The target was the bacterial hydrogenase maturation factor HypA: MHELSVTQGLVDMLVEEAEKRKVKKVTKVTVVIGELTGIESESVKFYFDILTENTVAEGAELVFKIVRAQFKCTQCGNVFERSNFTFKCPVCGGQGVLIDKRGKEFYIESIEVE

The starting design was a minibinder of 79 residues: QGSLRVEVDLEYEARDGRVLRLELDAEFPRITDRDRRRAERSVEGFRRAARRSDDADEVLAMFELLKEYIERVKRRNGQ

The site on HypA was mostly helical, with a hydrophobic patch formed by Leu4, Phe46, Tyr47, Ile50 and Leu51. Around it lay the acidic Glu3, Glu40, Glu42, Asp49, Glu53 and Glu58. The binder presented two helices, with nonpolar side chains against the patch and arginines against the acids.

All structures and changes in binding described here were computed, and none was checked by experiment. Each variant was made from the best design so far, called the template, and compared with it.

Changing the binder's leucine 66 to phenylalanine was predicted to be strongly deleterious. Leu66, on the second helix, had rested against target Phe46, and the variant could not be placed reliably on the target. Two aromatic rings can pack well, but a rigid ring may have fitted this space less easily than leucine did. The template kept Leu66.

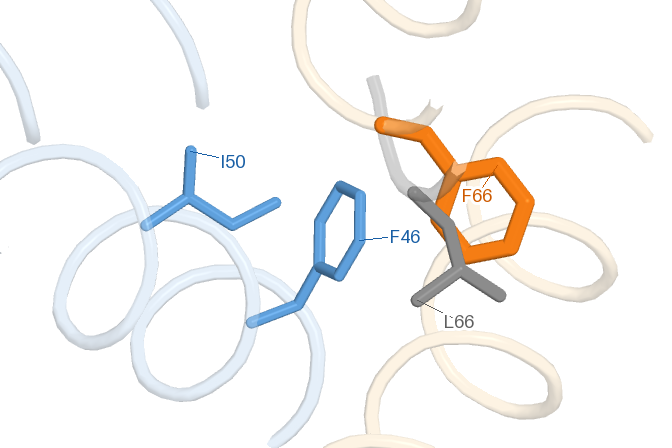
Leucine 66 to phenylalanine near target Phe46 and Ile50, with the old side chain in gray, the new one in orange and target residues in blue. Here and below, any dashes link polar atoms that lie close in one sampled model; the text goes by what most predictions agree on, which may be fewer bonds.

With arginine 34 to asparagine and arginine 72 to tryptophan, computed binding went down sharply. Binder Arg34, on the first helix, had formed a salt bridge with target Glu58, as had Arg72, on the second, with target Glu53. No dependable complex emerged. Both edits removed positive charge facing an acid, but their effects could not be separated, and neither was kept.

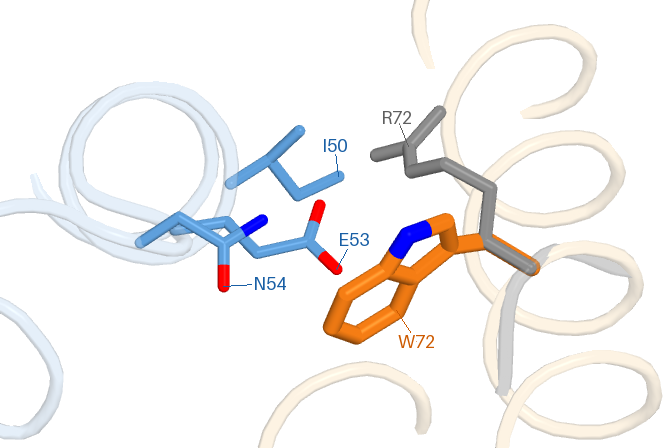
Arginine 72 to tryptophan, overlaid on the template's pose, with target Ile50, Glu53 and Asn54.

Combining arginine 38 to lysine with phenylalanine 46 to isoleucine was expected to reduce affinity greatly. On the binder's first helix, Arg38 had paired with target Glu58, while Phe46 had met the target's own Phe46. The variant's placement was uncertain, and it was dropped. Since charge and hydrophobic character were preserved, reach or shape probably mattered at one or both positions.

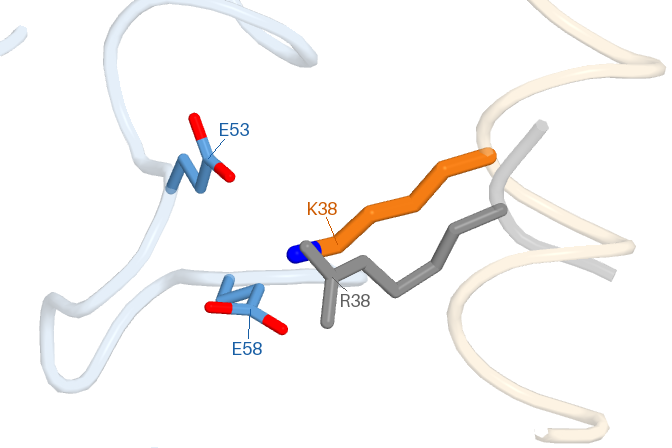
Arginine 38 to lysine, overlaid on the template's pose, with target Glu53 and Glu58.

Predicted affinity was much lower for arginine 48 to methionine together with arginine 72 to proline. These binder arginines had made salt bridges with target Glu42 and Glu53, respectively, and no convincing binding mode remained. Methionine has length but no charge, and proline tends to disrupt a helix, so either could have been responsible. The template stayed unchanged.

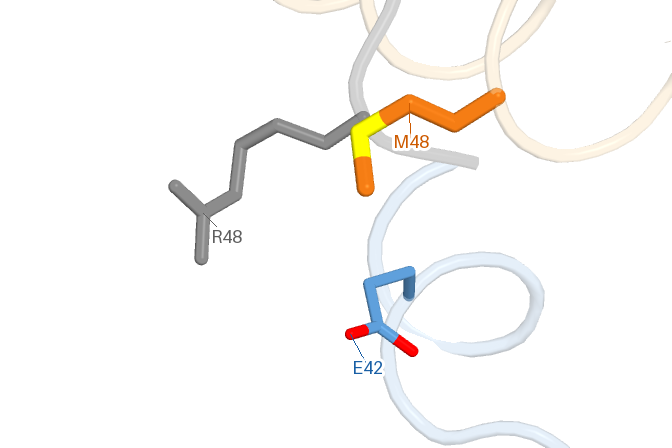
Arginine 48 to methionine beside target Glu42.

Leucine 66 to tryptophan was predicted to be harmful. Binder Trp66 still touched target Phe46 and also reached Ile50, but the binder shifted. Its Ala49 now met target Phe46, and its Arg52 gained a salt bridge with target Glu3 and a hydrogen bond to the backbone of Gly38. Meanwhile, binder Arg34 and Arg38 lost their salt bridges with target Glu58, a cost that may have outweighed the gains. Size alone could not explain why the smaller phenylalanine had fared worse. Leucine was retained.

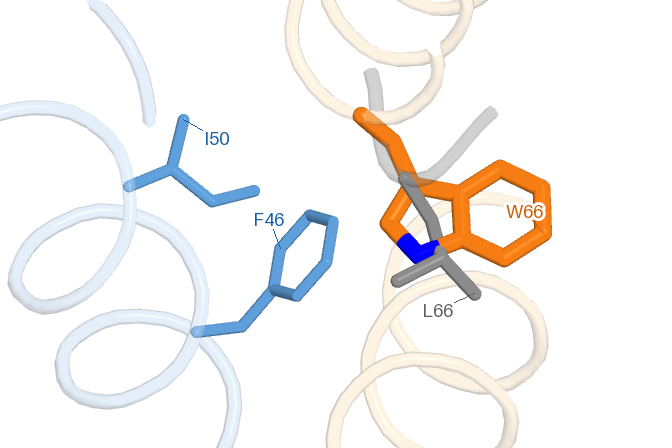
Leucine 66 to tryptophan beside target Phe46 and Ile50.

Arginine 48 to tyrosine sent computed binding far down. Binder Arg48 had lain against target Glu42 and paired with its charge, whereas the variant had no trustworthy bound arrangement. This edit stood alone, suggesting that a flexible, positive side chain suited the position better than a neutral ring. Arg48 stayed.

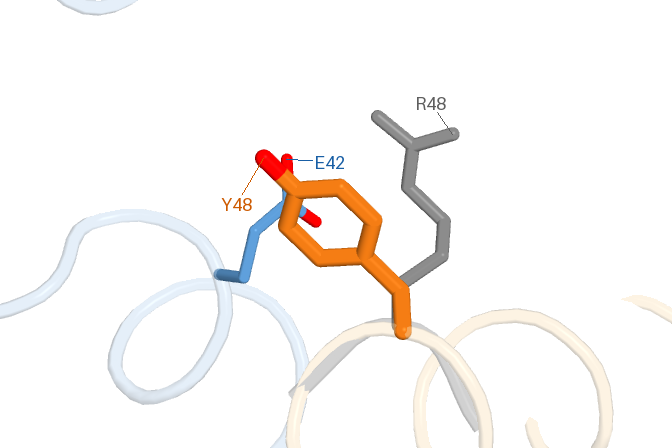
Arginine 48 to tyrosine, overlaid on the template's pose, with target Glu42.

Arginine 34 to lysine with arginine 52 to histidine was predicted to be beneficial. On the binder's first helix, Lys34 preserved the salt bridge with target Glu58. His52 gave up arginine's salt bridge with target Glu40 but lay against both Glu40 and Glu42. Elsewhere, the binder's own Glu58 gained contact with target Met1 and hydrogen bonds to the backbone of Met1 and His2. Those additions may have helped, though neither edit could be credited alone. This variant became the template.

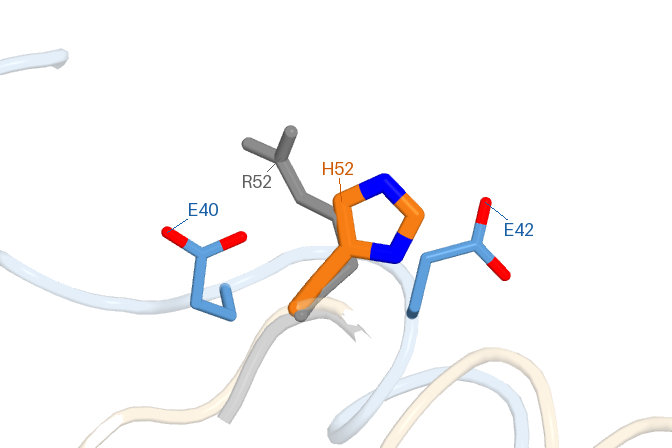
Arginine 52 to histidine beside target Glu40 and Glu42.

For arginine 41 to glutamate, predicted affinity was far lower. Binder Arg41, on the first helix, had made a salt bridge with target Asp49 and a hydrogen bond to the backbone of Ala60, despite lying near target Lys45. The variant could not be positioned with confidence and was discarded. Glutamate probably forfeited both interactions and was repelled by Asp49.

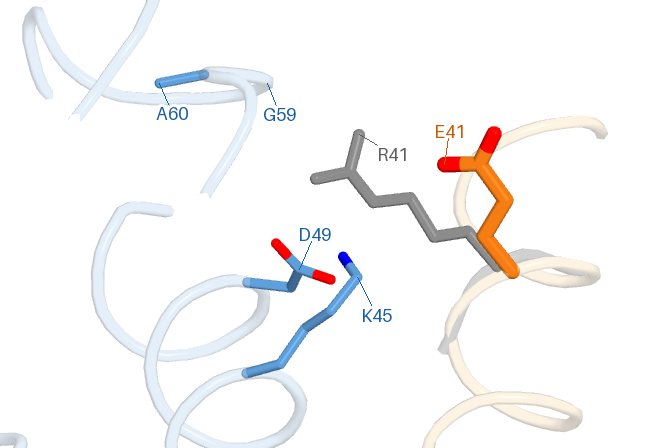
Arginine 41 to glutamate, overlaid on the template's pose, with target Lys45, Asp49, Gly59 and Ala60.

Alanine 49 to glutamate plus leucine 65 to arginine was predicted to be very harmful. Binder Ala49 had sat against target Glu42, and binder Leu65 against target Tyr47 and Ile50. No reliable complex was obtained. Placing an acid beside an acid and burying a charge in a hydrophobic patch were both plausible causes. Neither edit was carried forward.

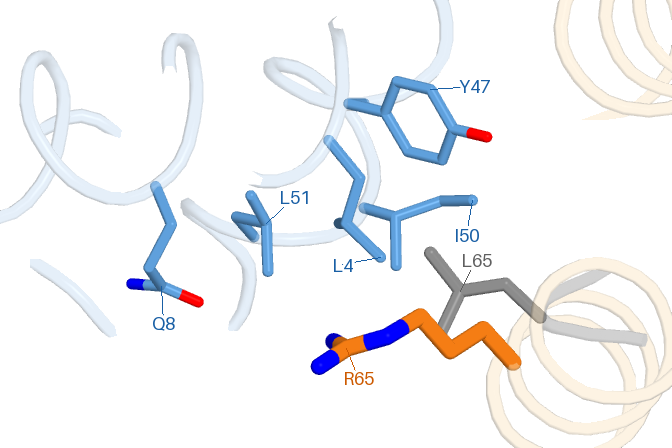
Leucine 65 to arginine among target Leu4, Gln8, Tyr47, Ile50 and Leu51.

Changing the binder's glutamate 58 to leucine was expected to enhance affinity. This second-helix glutamate had hydrogen-bonded to target Tyr47 and the backbone of Met1 and His2, but it lay close to the like-charged Glu3. Leucine instead nestled against target Met1, Glu3, Glu40, Ser43 and Tyr47. Relief of repulsion and broader packing probably repaid the lost hydrogen bonds.

Distant contacts changed too. Binder Arg38 gained a salt bridge with target Glu53 and a hydrogen bond to Asn54, binder Lys34 and Arg72 lost their salt bridges, and binder Asp35 came near the negative charge of target Glu53. Leu58 entered the template.

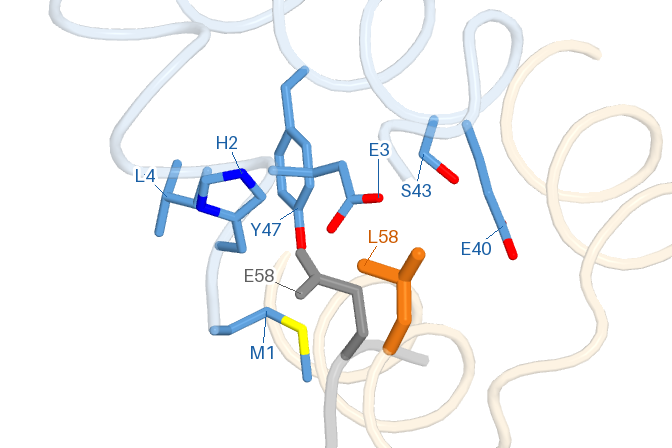
Glutamate 58 to leucine among target Met1, His2, Glu3, Leu4, Glu40, Ser43 and Tyr47.

Computed binding fell steeply with methionine 62 to alanine and tyrosine 69 to leucine. On the binder's second helix, Met62 had covered target Ser43, Phe46 and Tyr47, while Tyr69 had touched target Ile50 and hydrogen-bonded to Glu53. The variant lacked a credible placement and was set aside. Alanine may have left a cavity, and leucine could not supply tyrosine's hydroxyl group.

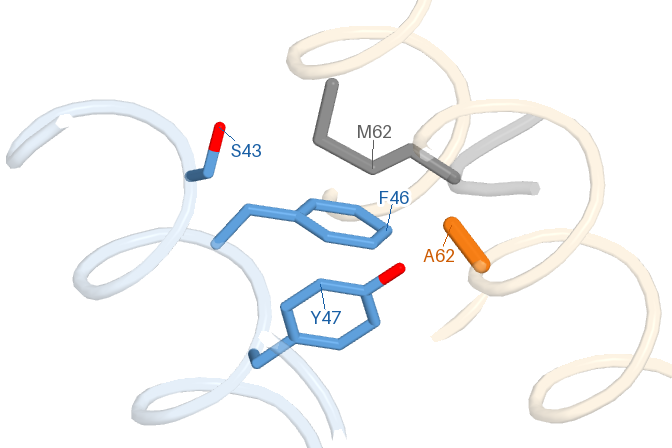
Methionine 62 to alanine beside target Ser43, Phe46 and Tyr47.

Arginine 41 to valine was predicted to be severely deleterious. In this template, binder Arg41 had touched target Gly59 and formed a salt bridge with Asp49. With valine, the binding mode was unresolved. Since a neutral replacement and an acidic one both fared badly, losing arginine's reach and charge seemed costly even without added repulsion. Arg41 was kept.

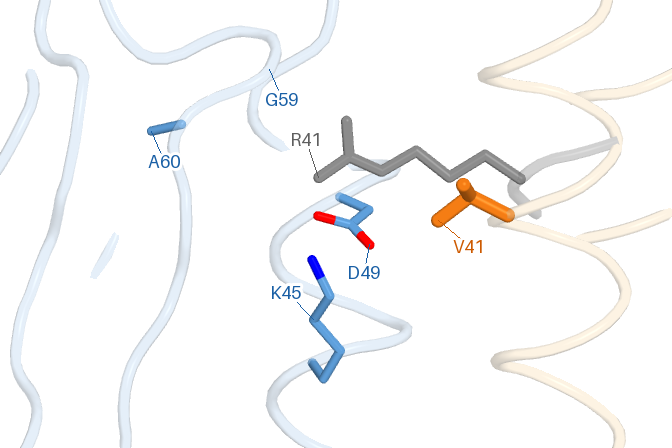
Arginine 41 to valine near target Lys45, Asp49, Gly59 and Ala60.

Alanine 49 to arginine with leucine 65 to isoleucine was expected to reduce affinity substantially. The original residues had contacted target Glu42 and the Tyr47 and Ile50 pair, respectively, and the variant gave no dependable model. Although arginine complements glutamate in charge, position 49 may have had little room. Alternatively, isoleucine's branch near the backbone may have disturbed the helix or its packing. Both edits were dropped.

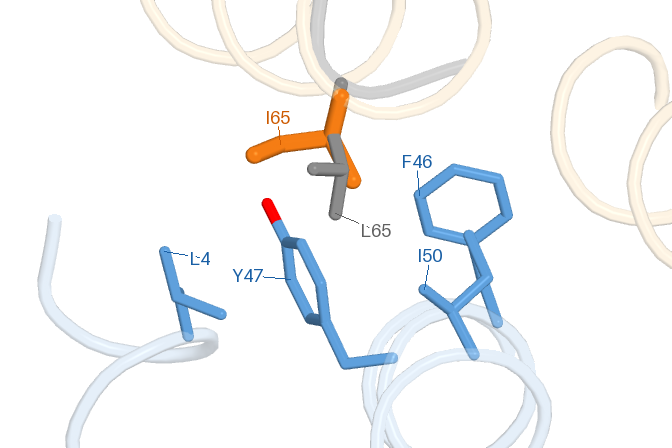
Leucine 65 to isoleucine among target Leu4, Phe46, Tyr47 and Ile50.

With glutamate 7 to arginine and leucine 65 to phenylalanine, computed binding went up. Binder Phe65 kept leucine's contacts with target Tyr47 and Ile50 and extended to Leu4, Phe46 and Leu51, while binder Leu58 lost touch with Tyr47. Position 7, on the binder's first strand, had no persistent target contact before or after. Fuller coverage of the hydrophobic patch was a plausible explanation, but a contribution from the charge reversal could not be excluded. Both edits joined the template.

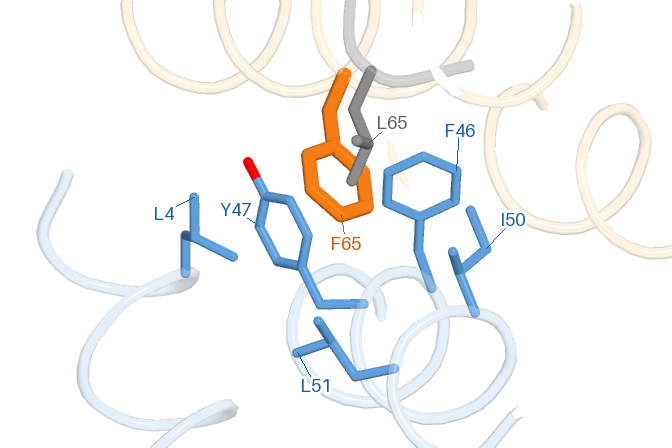
Leucine 65 to phenylalanine among target Leu4, Phe46, Tyr47, Ile50 and Leu51.

Alanine 61 to glutamate with leucine 66 to isoleucine was predicted to be neutral. Binder position 61, on the second helix, traded contact with target Met1 for packing and a hydrogen bond with His2. Binder Ile66 met target Phe46 as leucine had, consistent with a preference for aliphatic side chains there. The template was not replaced.

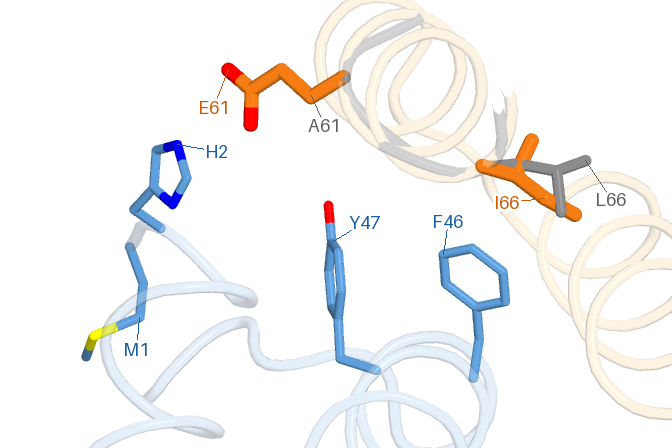
Alanine 61 to glutamate and leucine 66 to isoleucine, with target Met1, His2, Phe46 and Tyr47.

Alanine 49 to serine with aspartate 54 to leucine left predicted affinity about the same. Binder Ser49 stayed against target Glu42 and added a hydrogen bond to the backbone of Ser43. In a binder loop, Asp54 had only grazed target Glu40, whereas Leu54 hydrogen-bonded to it through its own backbone. Binder His52 lost contact with target Glu42, perhaps offsetting these gains. The edits were not adopted.

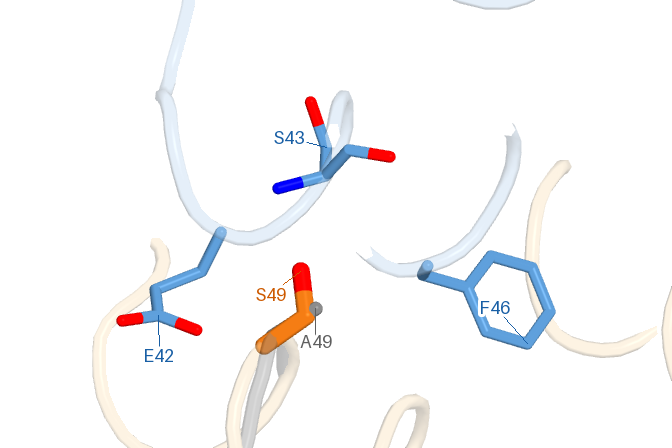
Alanine 49 to serine beside target Glu42, Ser43 and Phe46.

The best design overall carried glutamate 7 to arginine, arginine 34 to lysine, arginine 52 to histidine, glutamate 58 to leucine and leucine 65 to phenylalanine. Its predicted affinity was far higher than that of the starting design, and its interface was modelled with confidence.

Its sequence was: QGSLRVRVDLEYEARDGRVLRLELDAEFPRITDKDRRRAERSVEGFRRAARHSDDADLVLAMFEFLKEYIERVKRRNGQ

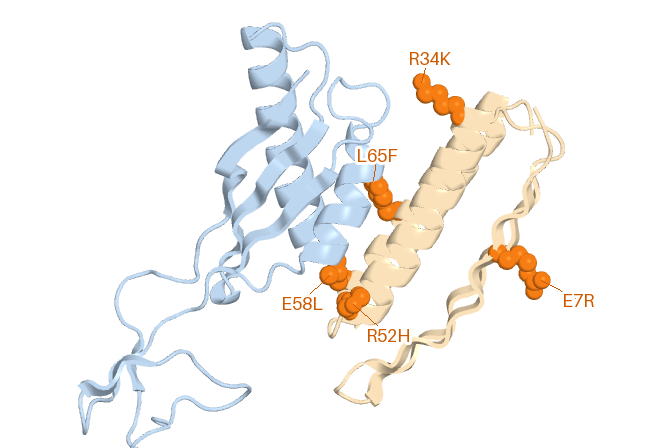
The final complex, with the target in pale blue, the binder in pale orange and side chains that differ from the start as orange spheres.

Taken together, the predictions favored a hydrophobic core of binder Phe46, Met62, Phe65, Leu66 and Tyr69 over target Phe46, Tyr47 and Ile50. An aromatic ring appeared to suit position 65, leucine or isoleucine position 66, and a small side chain position 49. At the rim, they favored binder Arg41 beside target Asp49, Arg48 beside target Glu42 and, less certainly, Arg38 beside target Glu53 and Glu58. Near target Glu3, leucine was preferred to glutamate at binder position 58.

The predictions disfavored aromatic rings at binder position 66, glutamate or valine at 41, and tyrosine at 48. Paired edits also cautioned against large charged residues at 49, arginine or isoleucine at 65, tryptophan or proline at 72, and smaller side chains in the core.